Designing a nanobody against a bacterial TfoX N-terminal domain-containing protein

Target sequence: MKTPASSNRPRPDPEFPAWVCEQLAELPALKSRPMFGAHGLYSGETFFGIVWQGTLYFRTSPATVADYDAADAGWFQPNPQQALKTYREVPTKVLDHRATLVAWARRALVS

Starting nanobody, numbered sequentially along the chain: DVQLQASGGGSVQAGGSLRLSCVASQNISRFPQLGWYRQVPGSQRERVALIFHELTKYAGSVEGRFTISRDNAKNSIYLQMNNLKPEDSAVYYCRAERSSSYWGQGTQVTVSS

The predicted pose of the binder on its target:
């Protein structure tokens, strides 16, 4: 069952966006851009991820969404009325292993 | 690169309305984030309204009074400003953002009591 990520979840680690960028630094031309209380992630010109309130979301596609479903990943929903359901929360076990995280990011780039 | 041309500013009495326009030189649908910012002399440029994909967000001081919108066919971004107050007086800048950020030249809004 898929659930949205709550906009009121506390995420107290202000260093998380920088940490994410460090983990993904091997991606070509990785760039983080501030956007409305969040950070947008690019590799070159391709927007593939969002960091918001201590949570990382990747763009998904039909080829990748089943892995997120299997983890019961939420989706990016900054308030009750607005969601980007194609951006799914990266599971903790993926975040905990850099090579896996990079592999999932590369799949988000081809979405 | 994209060029952004802002217009629609002017002088208005408090309680009045203005509509700002920003015309882009290329397809704005290619930009994940579009927005309007404002600045008074001596202050930092502040975010007023943003569109991110189909989502919108507003500064608390303008919520309920301002509406950001876009027209992809006209490559244009708009800010409808209603119930204007003197504290809304500023230079307003449009912005289009993907891996880089592009700014319009600004348009002055002056609201008198």
């Amino acid at each position: 069952m898929k659930t949205p990520a709550s906009s009121n979840r506390p995420r107290p680690d202000p260093e998380f966006p920088a940490w994410v960028c460090e983990q993904l630094a091997e991606l070509p031309a990785l760039k983080s851009r501030p956007m409305f209380g969040a950070h947008g992630l690019y590799s070159g010109e391709t927007f593939f991820g969002i960091v918001w309130q201590g949570t990382l979301y990747f763009r998904t596609s039909p080829a990748t969404v089943a892995d997120y479903d299997a983890a019961d990943a939420g989706w990016f929903q900054p308030n009750p009325q607005q969601a980007l359901k194609t951006y799914r929360e990266v599971p903790t076990k993926v975040l905990d292993h850099r090579a896996t995280l990079v592999a999932w990011a590369r799949r988000a780039l081809v979405s | 690169d994209v060029q952004l041309q802002a217009s629609g500013g002017g002088s208005v009495q408090a309680g009045g309305s203005l509509r700002l326009s920003c015309v882009a030189s290329q397809n704005i649908s290619r930009f994940p984030q579009l927005g309007w910012y404002r600045q008074v002399p001596g202050s930092q440029r502040e975010r007023v309204a943003l569109i991110f994909h189909e989502l919108t967000k507003y500064a608390g001081s303008v919520e309920g009074r301002f509406t950001i919108s876009r027209d992809n066919a006209k490559n244009s971004i708009y800010l409808q400003m209603n119930n204007l107050k003197p504290e809304d007086s500023a230079v307003y800048y449009c912005r289009a953002e993907r891996s880089s950020s592009y700014w319009g030249q600004g348009t002055q809004v002056t609201v008198s009591s």

All structures and effects on binding described here come from computer prediction, not from experiments.

Q: The first trial makes two replacements in the binder's CDR2 loop, F52→W and K57→Y. What happens?

A: Predicted affinity is lower, and the starting design stays. Binder F52 lies against target M35, F47, I50 and L84, a hydrophobic patch that suits a phenyl ring, while K57 rests on target F36. The variant cannot be placed reliably, so its contacts are unknown. Tryptophan may be too bulky, but either replacement could be responsible.

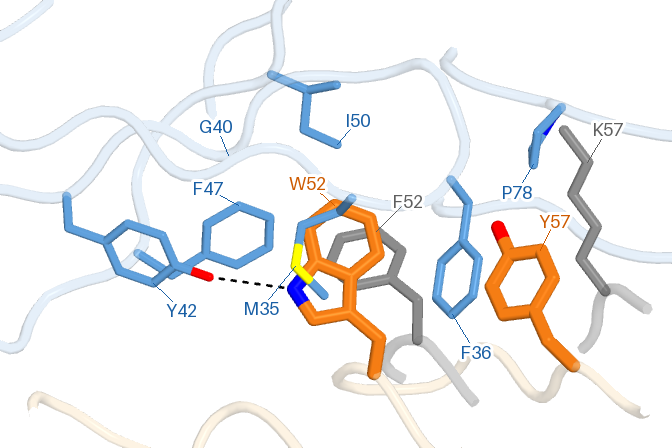
F52→W and K57→Y near target M35, F36, F47 and I50, with old side chains gray, new ones orange and target residues blue. Here and below, any dashes link polar atoms that lie close in one sampled model; some don't hold up in repeat predictions, and the text doesn't count them.

Q: What comes of L55→F in CDR2 with R95→I in CDR3?

A: The predicted effect is strongly negative, and both are dropped. Binder L55 nestles among target F76, P78, Q82, A83 and L84, where a rigid ring may fit poorly. Isoleucine would remove a positive charge near target R33, seemingly a benefit, but no trustworthy complex emerges to show it.

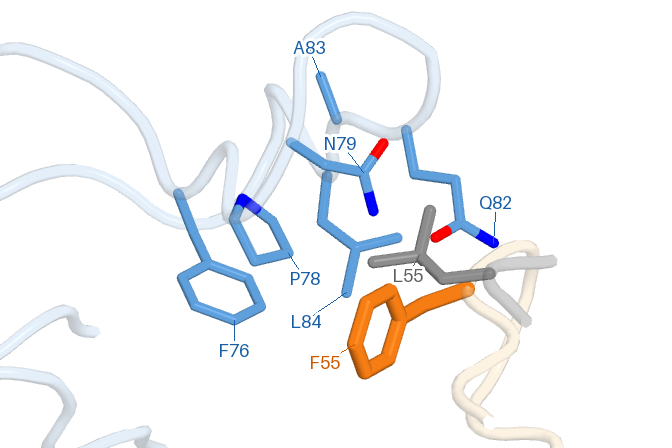
L55→F among target F76, P78, Q82, A83 and L84.

Q: How does F52→S fare alongside S99→N in CDR3?

A: The pair is expected to hurt badly and is discarded. Binder S99 touches target Y42 and hydrogen-bonds to E45 and, through its backbone, to K31. The new binding geometry is uncertain, though a small polar serine at 52 would plausibly leave the hydrophobic patch uncovered.

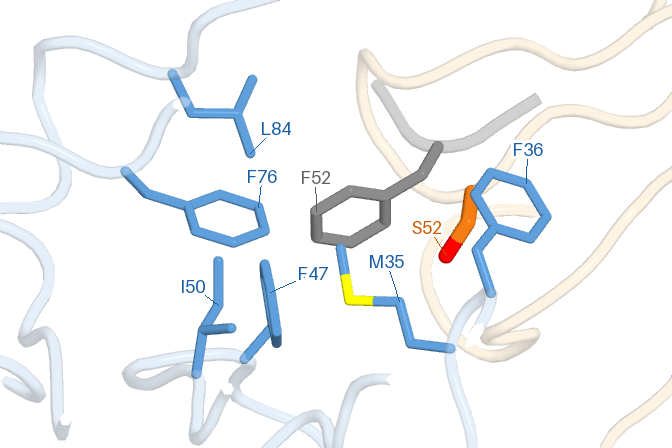
F52→S beside target M35, F47, I50 and L84.

Q: Suppose neighboring CDR2 residues change together, E54→Y and L55→M. What follows?

A: Predicted affinity is much lower, so the start remains the best design so far. Binder E54 and L55 both lean on target L84. Tyrosine adds bulk and methionine gives up leucine's branched shape, but without a dependable structure neither can be singled out.

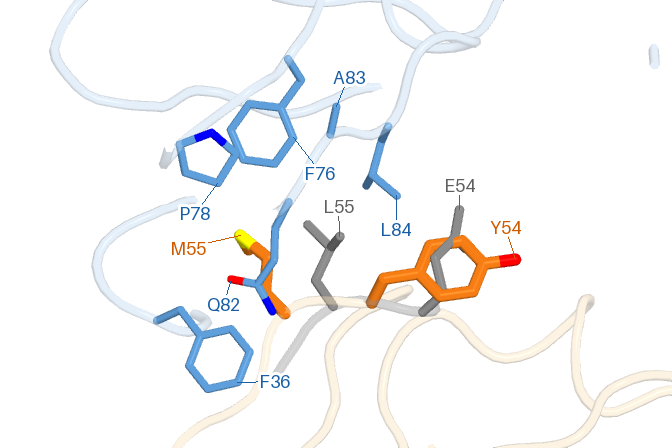
E54→Y and L55→M near target F76, P78, Q82 and L84.

Q: What is the effect of E54→D with S100→R in CDR3?

A: Predicted affinity is higher, and both replacements are carried forward. The shorter D54 only grazes target L84, and R100, like the serine before it, hardly reaches target R33. Elsewhere, binder T56 loses one hydrogen bond to target Q82, but binder F52 and L55 gain contact with target F36, and binder Q33 hydrogen-bonds to its backbone. The benefit may come from this resettling around F36.

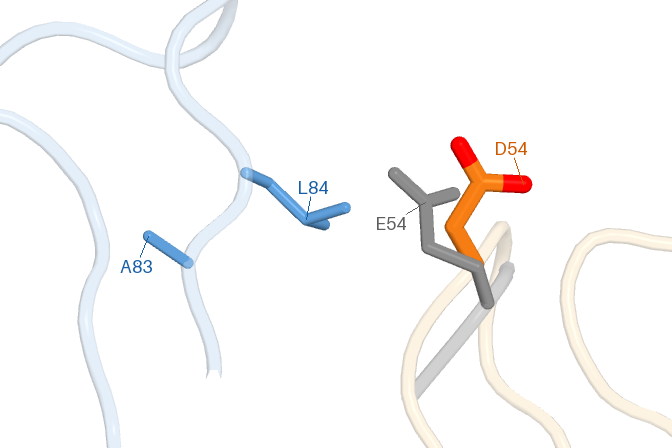
E54→D beside target A83 and L84.

Q: Building on that design, what do P32→L in CDR1 and T56→D in CDR2 do?

A: They are predicted to diminish binding sharply and are not kept. Binder P32 sits against the rings of target Y42 and F47, and the T56 backbone bonds to target Q82. The variant's placement is unreliable. Losing proline's compact, stiff ring could matter, as could the added charge.

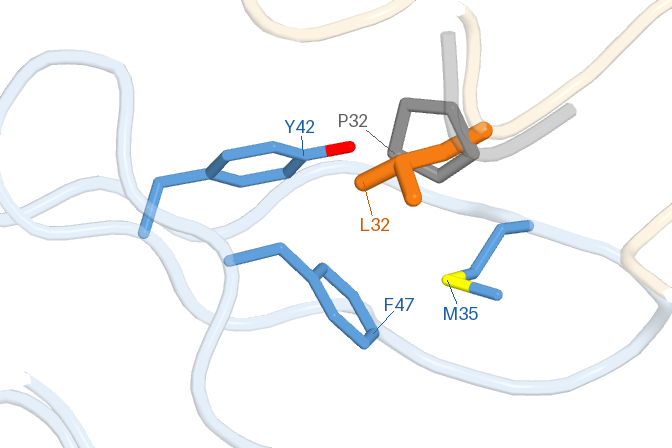
P32→L near target M35, Y42 and F47.

Q: What about H53→L in CDR2 together with R98→G in CDR3?

A: The predicted effect is positive, and this becomes the best design so far. Histidine touches target F47 and L84, whereas leucine meets L84 and Y87, a reasonable setting for a nonpolar side chain. Glycine gives up arginine's salt bridge and other contacts with target E45, but keeps the backbone hydrogen bond to target Y42 and adds one to R33. Its flexibility may let the loop settle closer, though the credit cannot be divided between the replacements.

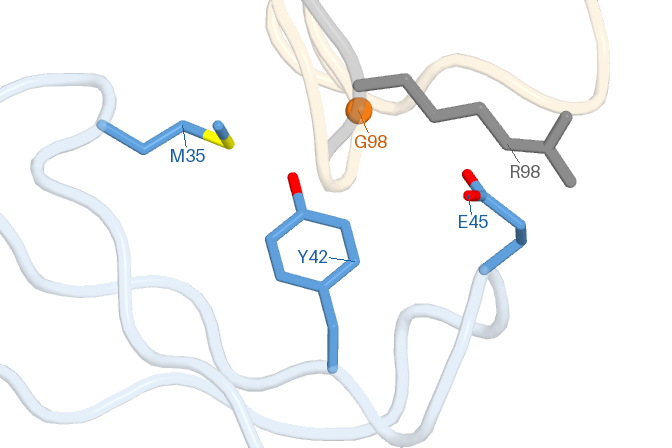
R98→G near target M35, Y42 and E45.

Q: What happens when D54→E restores the original residue and S101→G changes CDR3?

A: Predicted affinity is essentially unchanged, and the best design so far stays. Glutamate regains contact with target L84, while position 101 only brushes target R33 either way. This suggests that either acid can serve at 54.

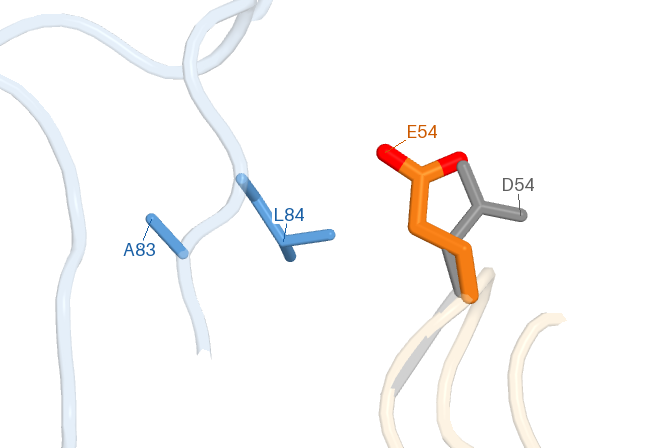
D54→E beside target A83 and L84.

Q: How does R30→I in CDR1 combine with L55→F?

A: The combination is expected to hurt considerably and is dropped. Isoleucine cannot keep binder R30's salt bridge to target E45. F55 reaches target F76 but loses F36 and A83, while binder F52 slips off target I50 and L84 and binder T56 loses its bond to Q82. The ring seems to dislodge CDR2, although the missing salt bridge may also count.

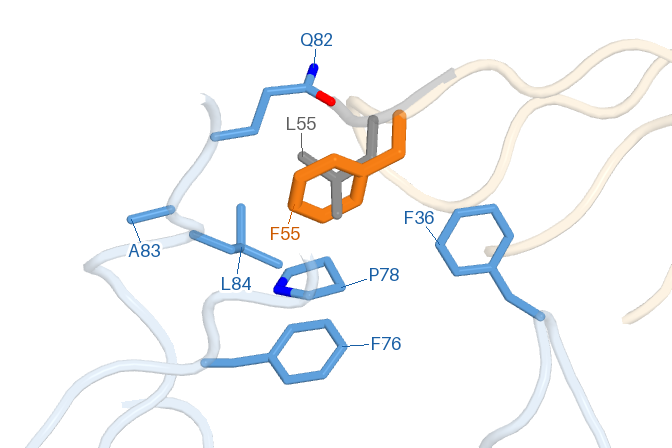
L55→F among target F36, F76, P78, Q82 and L84.

Q: What results from K57→R in CDR2 and S99→Y in CDR3?

A: Predicted affinity is lower, and neither is retained. Arginine keeps contact with target F36 and adds a hydrogen bond to its backbone. Tyrosine spreads over target K31, Y42, G44 and E45 but lacks serine's hydrogen bond to E45, and binder G98 loses its bond to Y42. Those losses may outweigh the gains, which include a bond from binder S101 to target R33.

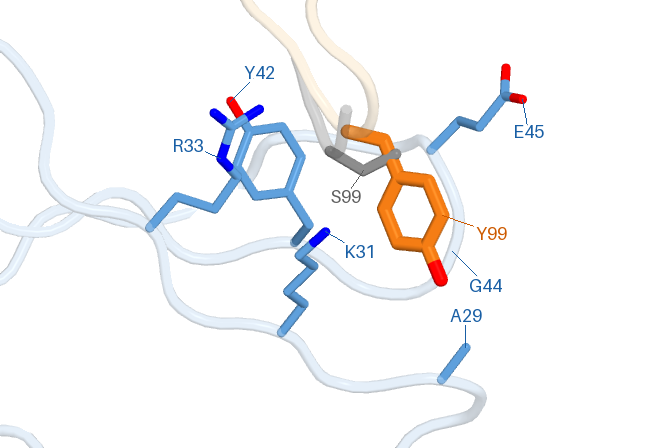
S99→Y near target K31, Y42, G44 and E45.

Q: Two CDR1 residues change, R30→H and Q33→W. What is the result?

A: The predicted effect is markedly negative, so both are discarded. H30 makes no lasting contact, ending the salt bridge to target E45. Binder Q33 lies on target M35 and bonds to the F36 backbone, whereas tryptophan merely skims both. New CDR3 contacts with target R33 apparently cannot compensate.

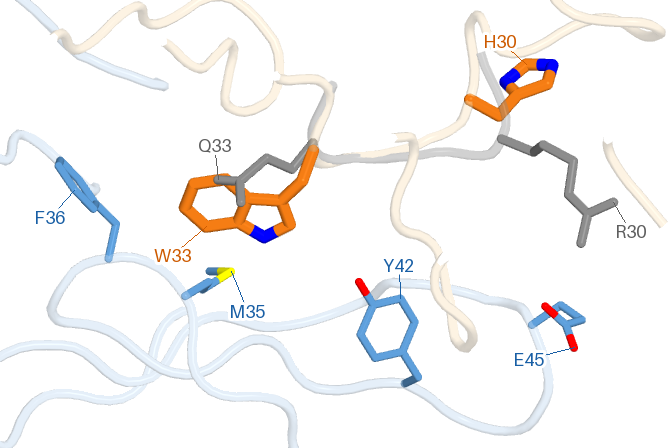
Q33→W and R30→H near target M35, F36 and E45.

Q: What if the binder takes two glutamates, Q33→E and F52→E?

A: They are predicted to diminish binding greatly and are left out. No credible complex forms in the model. Glutamate lacks glutamine's hydrogen-bond-donating amide, and at 52 it would face target M35, F36, F47, I50 and L84, probably a costly place to bury a charge.

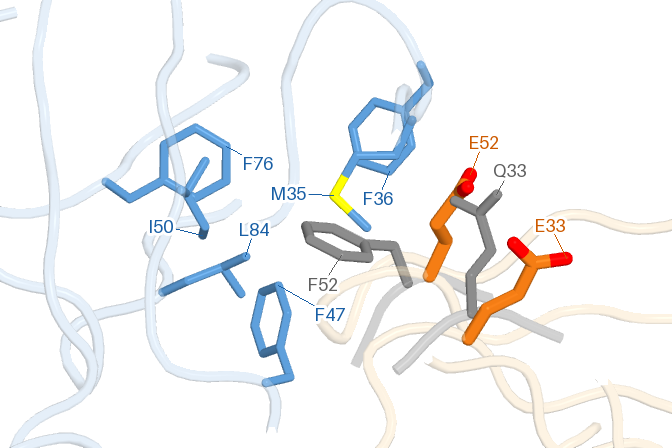
F52→E and Q33→E near target M35, F36, F47 and I50.

Q: How do L53→F and S101→R perform?

A: They are expected to hurt, and the best design so far stands. Phenylalanine keeps target L84 but trades Y87 for F47. R101 puts a positive charge near target R33, while binder R95 no longer sits close to that residue and G98 loses its bond to it. Repulsion may disturb CDR3, though the ring could also contribute.

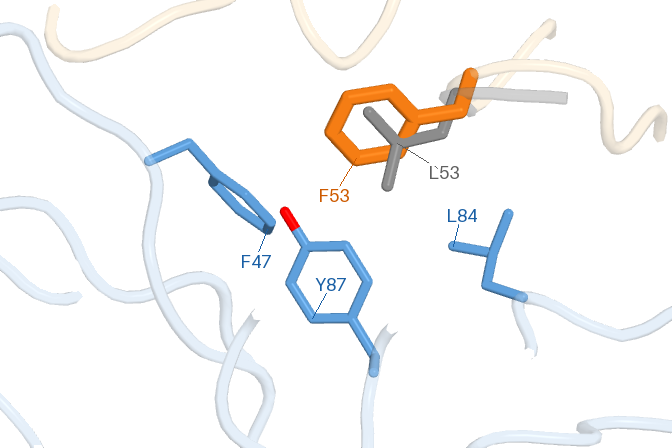
L53→F beside target F47, L84 and Y87.

Q: What follows from F52→G with T56→Q?

A: Predicted affinity is far lower, and the pair is rejected. Of all the target residues under the phenyl ring, glycine keeps only a faint touch on F36. Q56 loses the backbone bond to target Q82, which binder D54 picks up, and binder L55 leaves target F36 and A83. Emptying the hydrophobic patch is a likely cause.

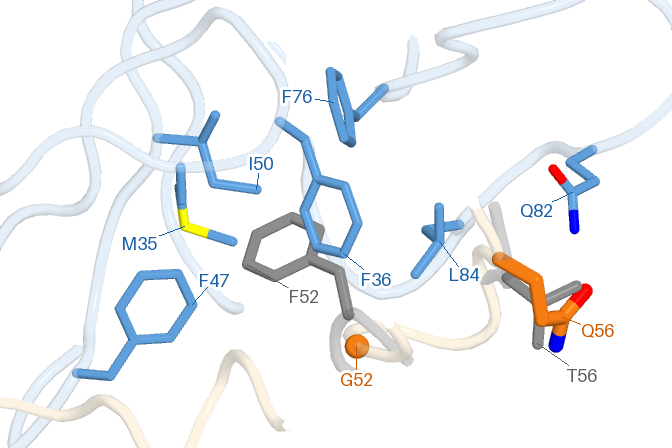
F52→G and T56→Q near target F36, F47, I50, Q82 and L84.

Q: What do the conservative replacements T56→S and, in CDR3, E97→D produce?

A: The predicted effect is neutral, and they are not adopted. Serine preserves the backbone bond to target Q82. The shorter aspartate loses the salt bridge to target R33, but binder S101 gains a hydrogen bond to that arginine, perhaps offsetting the loss.

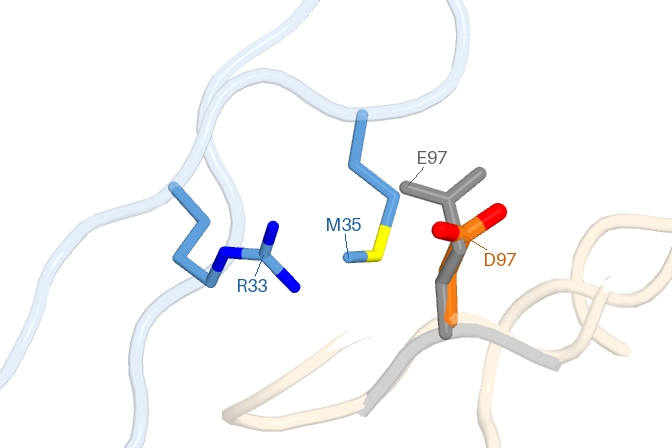
E97→D near target R33 and M35.

Q: What happens with L53→A and L55→Y in CDR2?

A: The pair is predicted to diminish binding substantially and is dropped. Alanine keeps target L84 but loses Y87, and tyrosine loses A83. Binder P32 and Q33 also leave target M35, and Q33's bond to target F36 breaks. As with phenylalanine, a ring at 55 may shift the whole fit, though the smaller residue at 53 could share the blame.

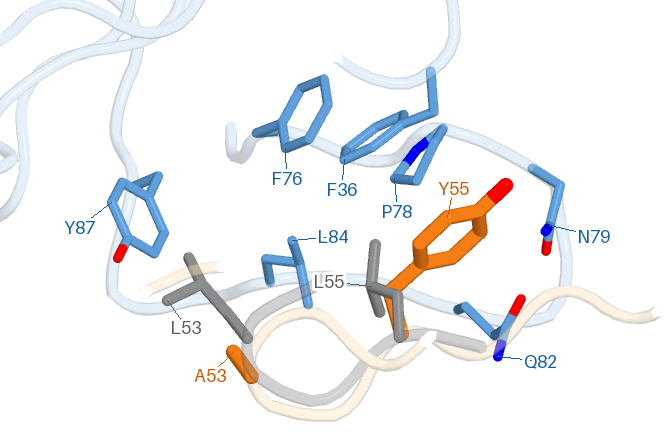
L55→Y and L53→A near target F36, P78, Q82, L84 and Y87.

Q: How does T56→N fare with S101→I?

A: Predicted affinity is much lower, so neither is kept. N56 loses the backbone bond to target Q82, and I101 remains at the fringe of target R33. Farther off, binder F52 leaves target F47 and I50, and binder Q33 loses its bond to F36. The local contacts do not explain these wider losses.

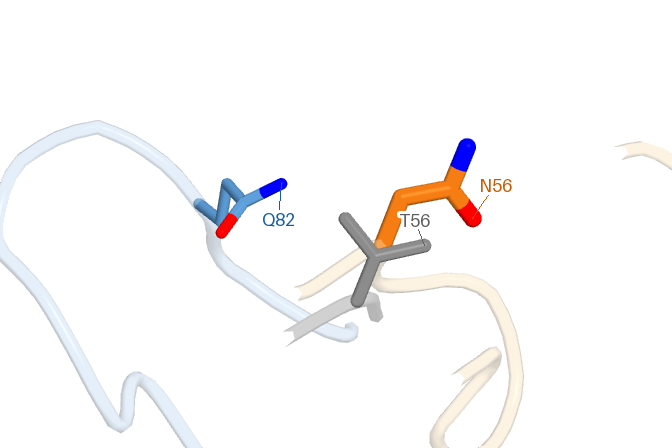
T56→N beside target Q82.

Q: What is the outcome of F52→H with E97→P?

A: The predicted effect is heavily negative, and both are set aside. The model cannot settle on a binding arrangement. Histidine offers the hydrophobic patch a smaller, more polar ring, while proline removes the charge paired with target R33 and constrains CDR3. Either could be costly.

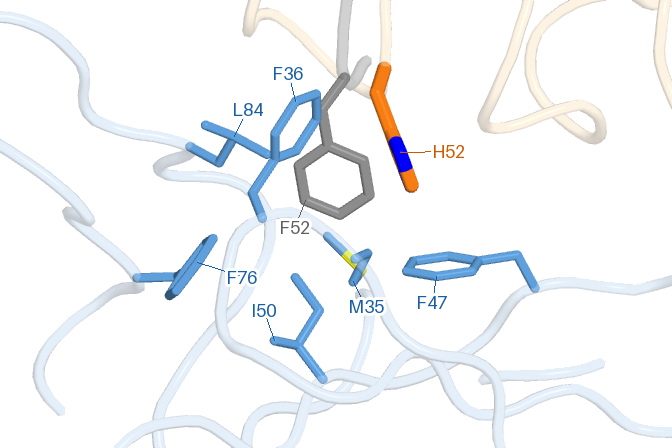
F52→H among target M35, F36, F47, I50 and L84.

Q: What do E97→Q and S101→R do together in CDR3?

A: They are expected to hurt severely and are not carried forward. Neutral Q97 gives up the salt bridge to target R33, and R101 finds no stable partner. Binder Q33 loses target M35 and F36, and binder F52 loses F47. Since aspartate was tolerated without that bridge, the loop's more positive charge near R33 may be the problem.

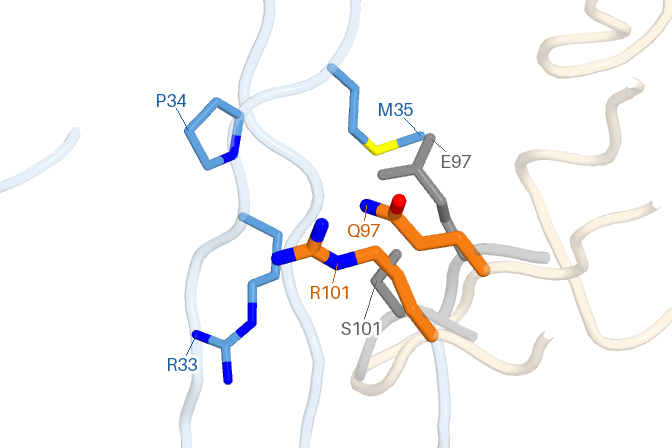
E97→Q and S101→R near target R33, P34 and M35.

The best design overall carries H53→L, E54→D, R98→G and S100→R. Its predicted affinity is much higher than the start's, and its modelled interface is moderately confident.

Final sequence: DVQLQASGGGSVQAGGSLRLSCVASQNISRFPQLGWYRQVPGSQRERVALIFLDLTKYAGSVEGRFTISRDNAKNSIYLQMNNLKPEDSAVYYCRAEGSRSYWGQGTQVTVSS

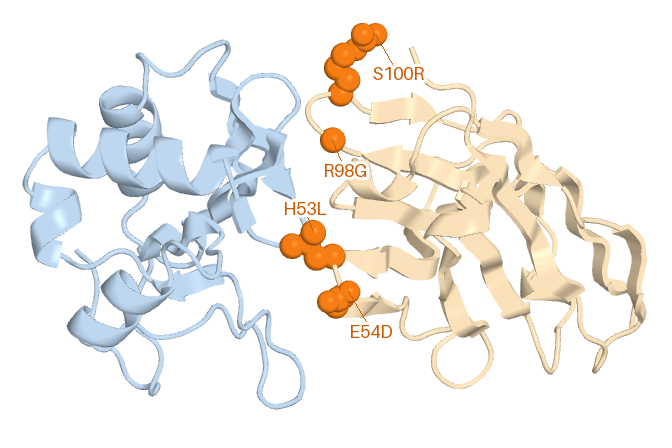
The whole final complex, with the target pale blue, the binder pale orange and the side chains that differ from the start as orange spheres.

The predictions favor a closely fitted hydrophobic center, with the caveat that every trial changes two positions. Binder F52 covers target M35, F36, F47, I50 and L84, flanked by leucine at 53 against L84 and Y87 and leucine at 55 against F36, P78, Q82, A83 and L84. Compact P32 and the amide of Q33 complete the fit around target M35 and F36, with binder K57 also resting on F36.

At the polar edge, they favor binder R30 paired with target E45, a small hydroxyl side chain at 56 whose backbone bonds to target Q82, and an acid at 97 near target R33. Glycine at 98 and serine at 99 supply hydrogen bonds to target K31, R33, Y42 and E45. Either acid appears acceptable at 54. The modelled results argue against replacing F52, putting rings or methionine at 55, amides or aspartate at 56, or arginine at 101.